# Fitting a minibinder to an archaeal GTPase domain

A methionine lies on a strand of the target, offering its flexible, oily side chain as part of a largely nonpolar site. The target is a GTPase domain-containing protein from a Candidatus Jordarchaeia archaeon, and the binder is a 66-residue minibinder.

Target sequence: MNQFKVVVAGPRASGKTEIVSRLAEKFGGKGVIHIDAAGSTVCMDYTYFDVDGSRFHFFGTPGADQFSVVRKSLSKGLNALLLVVNNGDSDSLSKARVIYEEIVGNREVPTVVALNEKNPEASLFLNEVKNVFNVPDSNIITVNAKSGEGVEKLFSEMIKVITNHYFKNST

Starting binder: QIKVPFAITEEDFKKVFDQISKYFKSFLKKNKKKMSPKEYKKVKKKFDKFFDSLKIILSLDLKLSQ

The two are predicted to dock like this:
């Protein structure tokens, strides 16, 4: 059985815990853990579930600036990055860029960006997100973390980036 | 054929634990005078519960790397 480690990262209050919760709800998540402390400044999450004979482990990481070492340590051996950004929020995008560079560095890491729509009237220009993370449009998925809308497509794209990287990487 | 390493080490476990512990100690020290004794005890208990669950999460990653 193939097992994949997915790190869920993004700035504080971007909706990471909600996205992990919606994934667990939609896919029959097991081992569900959500923890937070210090006014939700320190949040971590875990779940796993099986799809098509493969197991996917999701590790939600703390997003506050002071936890750089924590994020880097938790990201060792990751197979993919799920990067969460508040849609229409330039500060969220700037902070997410720092977290992305911190986790990915000079490695090739399959990455999907979740644009969380906390406010339906808010918008973030797609080109800015594409340029910051150097990913194609198909790897940027709009979600509503509260309702769960878009979460199934988010996971479907995660599978595609993982399989393309690990199954098509023949030279 | 694809071998996927879950690769946090015991050193990484210790780094994560120590960093969060340092932050919680600083948080308690900084905010002690802003809280009643009852509030302080409640916050400290929440930190202890956080660490119990943190150990579980980190041990899952270690175990998968086996």
């Amino acid at each position: 059985m193939n097992q994949f480690k997915v790190v869920v990262a993004g700035p504080r209050a971007s909706g990471k815990t909600e996205i992990v919760s919606r994934l667990a709800e939609k896919f029959g998540g097991k081992g569900v853990i959500h923890i937070d402390a210090a006014g939700s400044t320190v949040c971590m999450d875990y779940t796993y579930f099986d799809v098509d004979g493969s197991r996917f482990h999701f590790f939600g990481t703390p997003g506050a600036d002071q936890f750089s070492v924590v994020r880097k340590s938790l990201s060792k051996g990751l197979n993919a990055l799920l990067l969460v950004v508040n849609n229409g929020d330039s500060d969220s995008l700037s902070k997410a860029r720092v977290i992305y560079e911190e986790i990915v560095g000079n490695r090739e890491v399959p990455t999907v960006v979740a644009l969380n729509e906390k406010n339906p009237e808010a918008s973030l220009f797609l080109n800015e997100v594409k340029n910051v993370f150097n990913v194609p449009d198909s790897n940027i998925i709009t979600v509503n973390a509260k309702s769960g809308e878009g979460v199934e497509k988010l996971f479907s794209e995660m599978i595609k980036v993982i399989t393309n990287h690990y199954f098509k990487n023949s030279t | 054929q694809i071998k996927v390493p879950f690769a946090i080490t015991e050193e990484d476990f210790k780094k994560v634990f120590d960093q969060i512990s340092k932050y919680f100690k600083s948080f308690l020290k900084k905010n002690k005078k802003k809280m009643s004794p009852k509030e302080y005890k409640k916050v400290k208990k929440k930190f202890d519960k956080f660490f119990d669950s943190l150990k579980i999460i980190l041990s899952l990653d270690l175990k998968l790397s086996q």

That methionine is the target's M44, and the binder approaches the surrounding surface with an N-terminal loop and two helices. Every structure and outcome here is a computed prediction, with no measurement behind it. Each trial mutates the template, meaning the best design so far.

## L58F

Is L58F positive, negative or null for predicted affinity? Negative, most likely. On binder helix 2, L58 only grazes the target's L74. Phenylalanine rests against it properly, but the binder's neighbouring I57 loses target I35, so the larger ring may gain its contact by disturbing the helix. The template keeps L58.

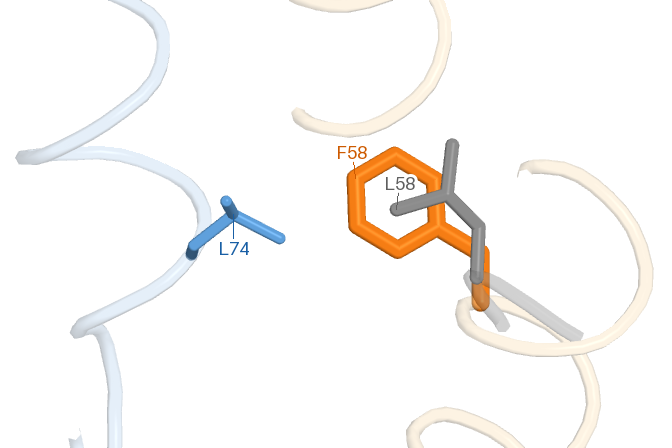
L58F beside target L74, with the old side chain gray, the new one orange and the target blue. These views use one predicted model apiece and draw its polar contacts as dashes; a bond that most other predictions lack is treated as absent in the text.

## V16G

With V16G, is the binder expected to become less sticky? Yes, far less. V16, on binder helix 1, sits against the target's V70 and L74, and with glycine no reliable bound arrangement emerges. Glycine removes the nonpolar side chain and tends to loosen helices, and either effect could matter. V16 stays.

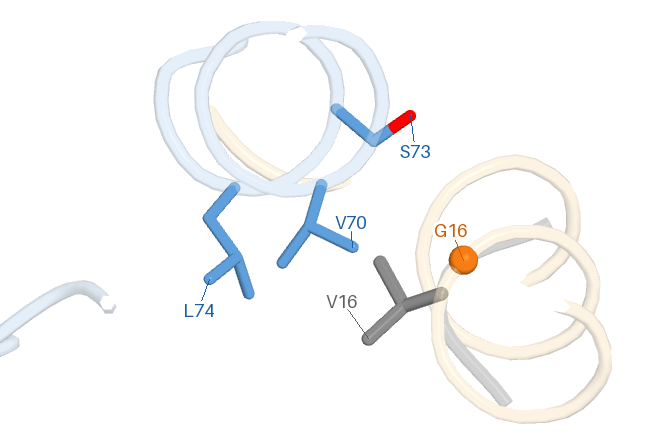
V16G laid onto the template's pose, with target V70, S73 and L74.

## L60I

Is L60I favourable or unfavourable for predicted binding? Favourable. Both side chains reach from binder helix 2 to the target's Y46, while elsewhere binder D12 loses target S73. The contacts do not explain the gain, though isoleucine's branching may fit the ring better. L60I enters the template.

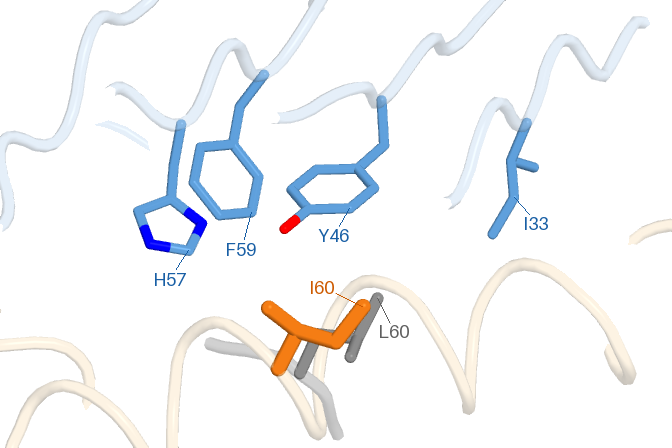
L60I among target I33, Y46, H57 and F59.

## I20T

Does I20T leave the modelled affinity intact? No, it drops sharply. I20, on binder helix 1, leans on the target's V42, whereas threonine merely brushes V70. Contacts shift elsewhere too, and binder V16 loses target L74. A smaller, polar residue probably suits this oily patch poorly, and I20 is retained.

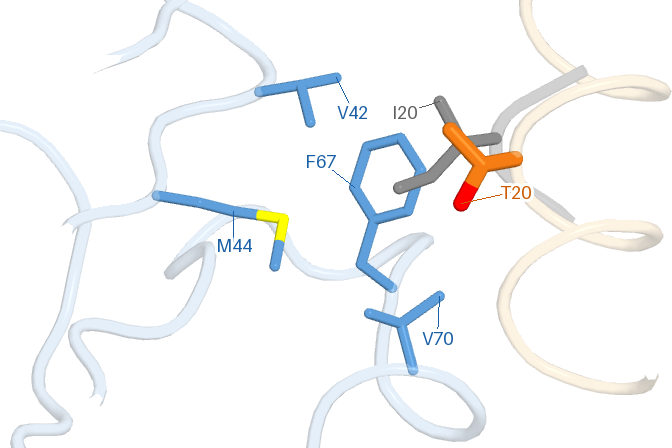
I20T with target V42, M44, F67 and V70.

## D61S

Would you rate D61S positive, negative or null for computed affinity? Null, most likely. D61, on binder helix 2, forms a salt bridge with the target's K5 and touches F59. Serine keeps F59 and hydrogen-bonds to K5, which suggests the charge is dispensable. The template is unchanged.

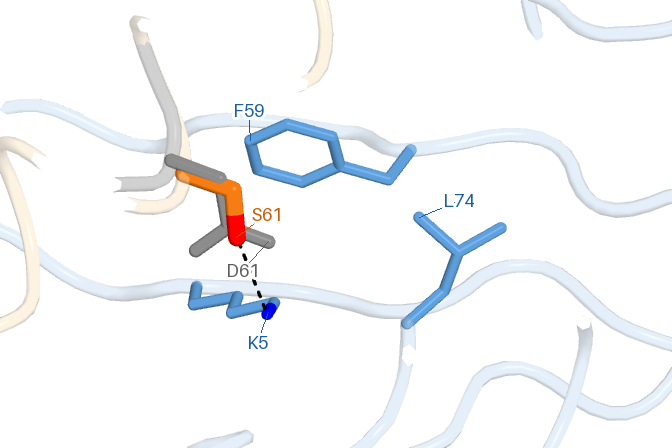
D61S near target K5, F59 and L74.

## A7L/L54I/I57E

Does A7L/L54I/I57E make the binder less sticky? Yes, much less, by prediction. In the template, the binder's loop residue A7 meets target K76, while on helix 2, L54 meets target M44 and I57 covers target I33, I35, Y46 and F59. The variant finds no convincing placement. Burying a charge at position 57 is the likeliest cause, but the mutations are not tested separately. None is kept.

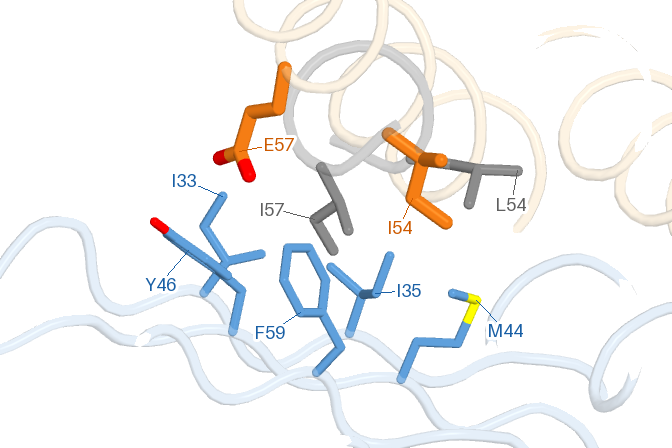
I57E and L54I laid onto the template's pose, with target I33, I35, M44, Y46 and F59.

## I20L

Should we expect I20L to favour or disfavour binding? Neither; it looks neutral. On binder helix 1, leucine trades the target's V42 for F67 and V70, and binder K46 gains a salt bridge with target D36. Unlike threonine, leucine preserves the nonpolar bulk, which may be what counts. The template keeps I20.

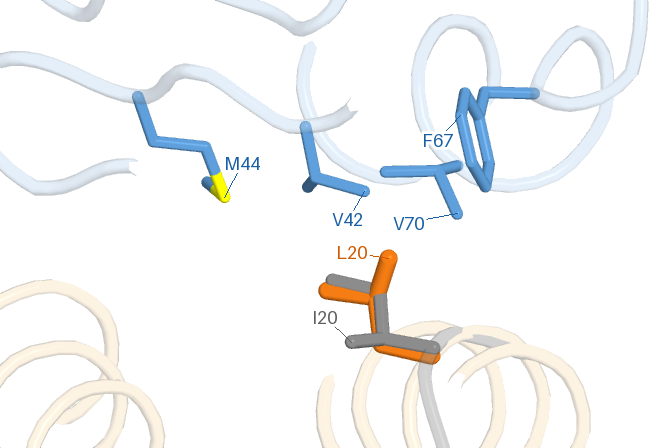
I20L with target V42, M44, F67 and V70.

## V4I/D61N/L64M

Does V4I/D61N/L64M leave predicted affinity intact? Yes, it does. In the binder's loop, I4 adds target F4 to valine's contacts with N79 and Y166. On helix 2, N61 keeps target F59 and replaces the salt bridge with hydrogen bonds to K5 and the L74 backbone. Binder M64 gives up leucine's contact with target H57 and finds no lasting partner. Gains and losses may cancel, and the template stands.

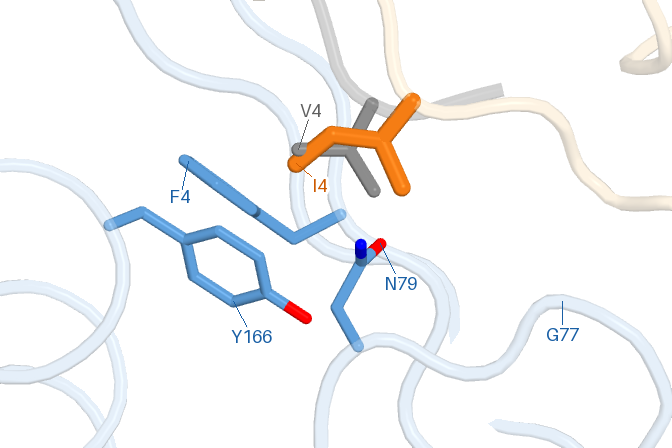
V4I near target F4, G77, N79 and Y166.

## V16A

Positive, negative or null: what does V16A do to modelled affinity? Most likely it is strongly negative. Alanine on binder helix 1 still reaches the target's V70 but loses L74. Because alanine favours helices, this result points to missing bulk, and suggests that flexibility is not glycine's only problem. Valine remains.

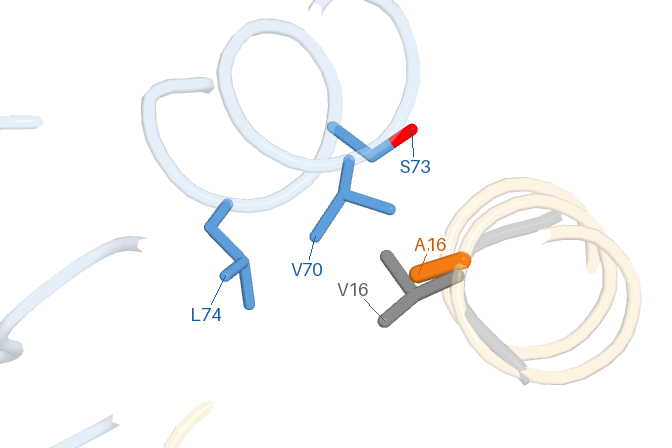
V16A facing target V70, S73 and L74.

## D61L

With D61L, should we expect a less sticky binder? No, it is about equally sticky. Leucine on binder helix 2 forfeits the salt bridge but lies against the target's K5 and F59, and binder I60 and L64 also reach F59. Lysine has a long hydrocarbon stem, so nonpolar contact plausibly substitutes for charge pairing. D61 stays in the template.

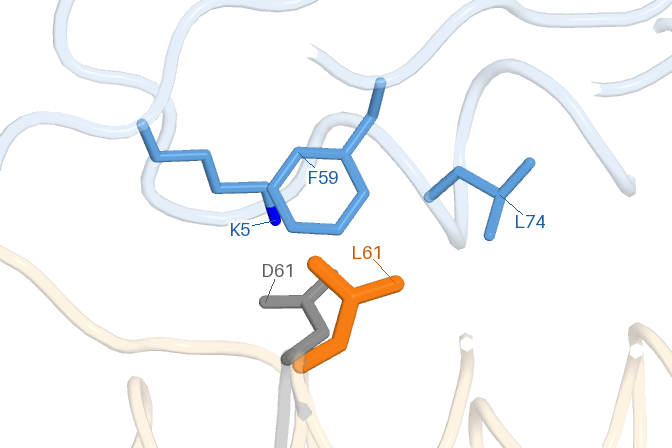
D61L near target K5, F59 and L74.

## V16W

Is V16W favourable or unfavourable for computed binding? Very unfavourable. Where the binder's valine nestles against target V70 and L74, tryptophan leaves no trustworthy model of the complex. Its double ring is probably too large, so this helix 1 position appears sensitive to size in both directions. The mutation is dropped.

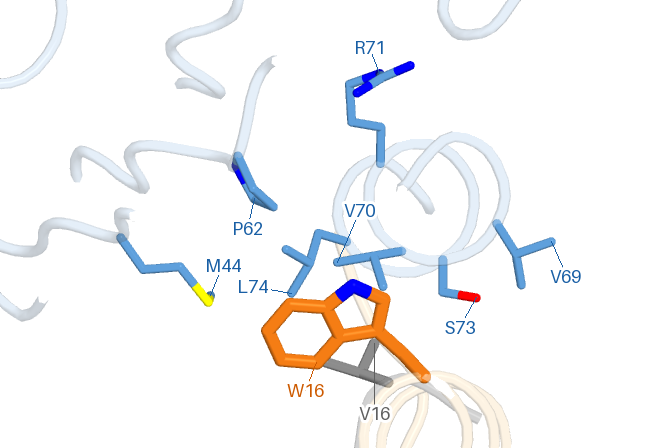
V16W laid onto the template's pose, with target residues including M44, V70, S73 and L74.

## D12L

Does predicted affinity survive D12L intact? No, it drops. D12, on binder helix 1, both touches the target's K76 and forms a salt bridge with it. Leucine keeps the contact without the bridge. Other contacts shift as well, but this charge pair seems to matter more than the one at binder position 61. D12 is retained.

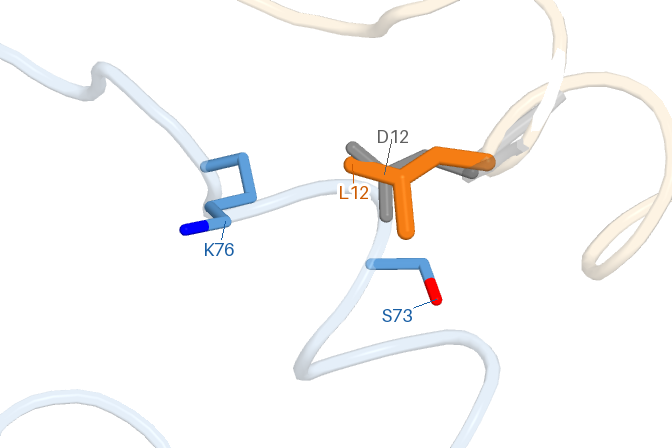
D12L beside target S73 and K76.

## F6N

How would you rate F6N for predicted affinity: positive, negative or null? Positive, most likely. In the binder's loop, F6 lies over the target's Q3, F4 and K5. Asparagine instead makes a backbone-to-backbone hydrogen bond with target G77, while binder I2 picks up target F4 and binder L64 picks up target Q3.

Removing the ring may let the loop settle. The same bond appears with I20T, V16A and D12L, however, so it cannot guarantee a gain. F6N joins L60I in the template.

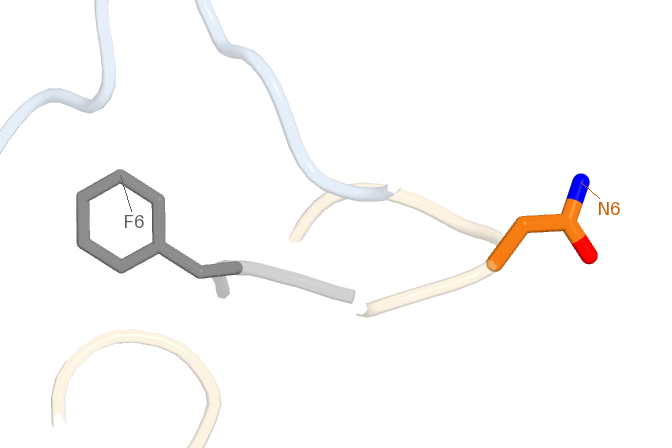
F6N, with the earlier binder laid onto the new pose.

## I20L alongside N6

With N6 in place, does I20L make the binder less sticky? No, it is predicted to be about as sticky. Leucine on helix 1 again exchanges target V42 for F67 and V70, and binder K46 again pairs with target D36. The tolerance seems independent of the loop mutation, and I20 stays.

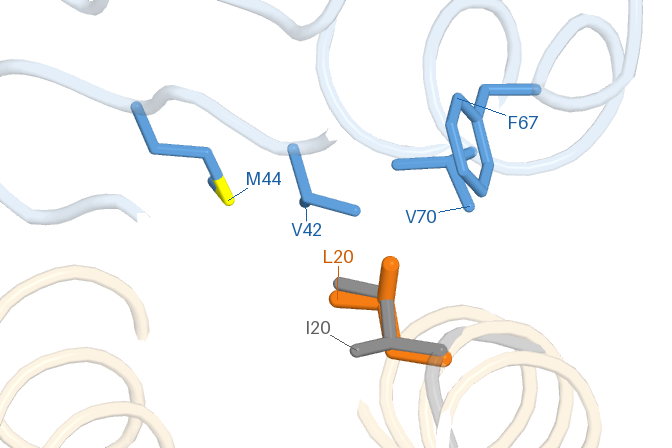
I20L among target V42, M44, F67 and V70.

## I8L/Q19E/Y23R

Is I8L/Q19E/Y23R favourable or unfavourable for modelled binding? Strongly unfavourable. Binder loop position 8 only skims the target before and after. On helix 1, E19 keeps target V70 but loses V69. R23 retains target Q66 and F67 and hydrogen-bonds to the Q66 backbone, yet loses tyrosine's contacts with T41 and V42. The missing ring or the new charges beside nonpolar residues could be responsible, and this trial cannot separate them. The template is unchanged.

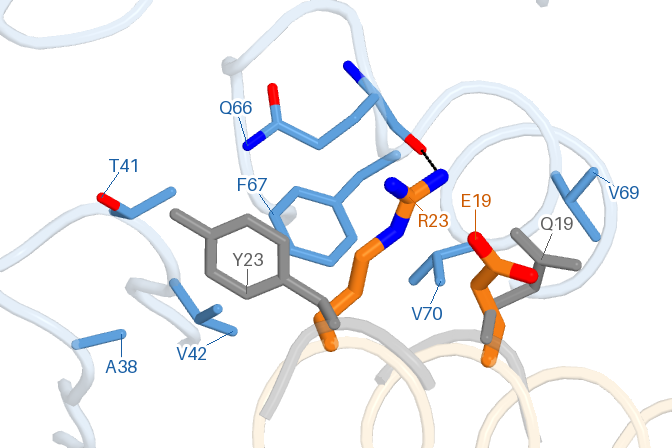
Y23R and Q19E with target residues including T41, V42, Q66, F67, V69 and V70.

## V16G alongside N6

Does V16G leave the computed affinity of this template intact? No, it falls steeply. Glycine on binder helix 1 makes only glancing contact with target V70 and S73, in place of valine's fit against V70 and L74. Binder Q19 gains hydrogen bonds to the target backbone at Q66 and V70, but they apparently cannot compensate. V16 is kept.

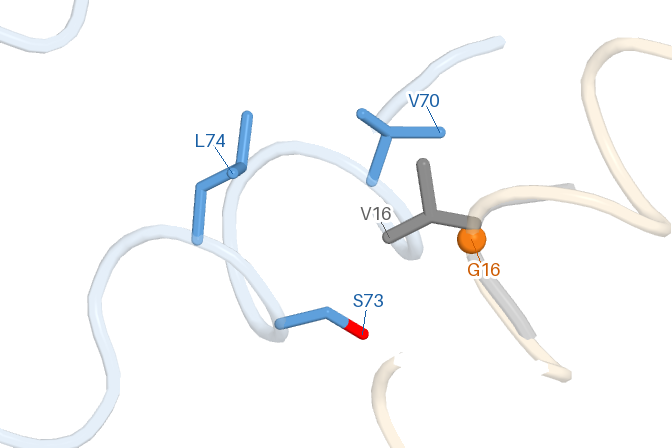
V16G facing target V70, S73 and L74.

## A7P/I8M/S53K

Is A7P/I8M/S53K positive, negative or null for predicted affinity? Positive, most likely. Binder loop positions 7 and 8 remain in faint contact around target K76. On helix 2, K53 reaches target I33 as well as the I35 that serine touches. Lysine's stem may cover more nonpolar surface, and proline may stiffen the loop, but no single mutation can take the credit. All three are carried forward.

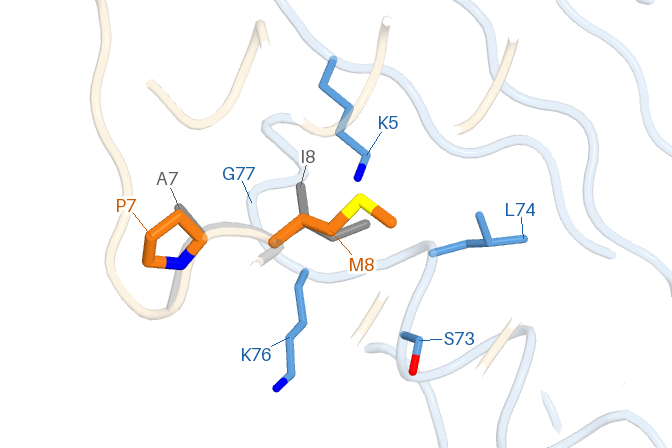
I8M and A7P near target K5, S73, L74, K76 and G77.

## What does this target want from a binder?

The best design carries F6N/A7P/I8M/S53K/L60I. It is predicted to bind far better than the starting binder, and its interface is modelled with confidence.

Final binder: QIKVPNPMTEEDFKKVFDQISKYFKSFLKKNKKKMSPKEYKKVKKKFDKFFDKLKIILSIDLKLSQ

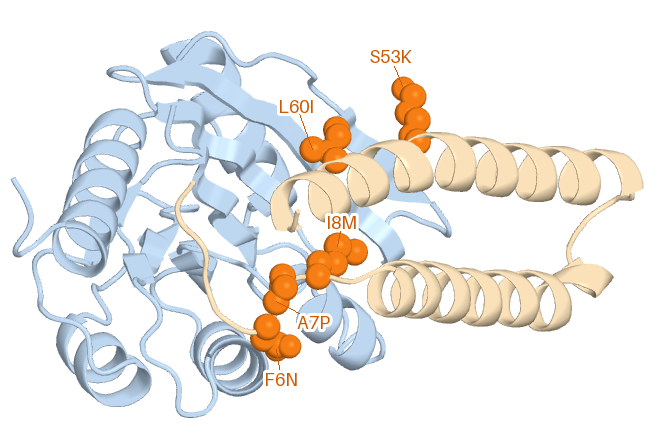
The final complex, with the target pale blue, the binder pale orange and side chains that differ from the start as orange spheres.

On helix 1, the predictions favour closely fitted nonpolar side chains. Binder position 16 prefers valine against target V70 and L74, and position 20 accepts isoleucine or leucine. Aspartate is preferred to leucine at position 12, opposite target K76. Binder Y23 spans target V42 and F67, though it is never mutated alone.

On helix 2, the binder's F50, L54 and I57 cover the target's strands around I35, M44 and F59, a role inferred mainly from their contacts. Isoleucine outperforms leucine at position 60, against target Y46, while position 61 tolerates charged, polar or nonpolar residues. In the loop, asparagine is favoured over phenylalanine at position 6, and P7, M8 and helix 2's K53 are supported only as a set.

The predictions argue against shrinking or greatly enlarging binder position 16, putting a small polar residue at 20, or placing phenylalanine at 58. More tentatively, they discourage charges at 19, 23 and 57, where the binder faces the target's nonpolar surface.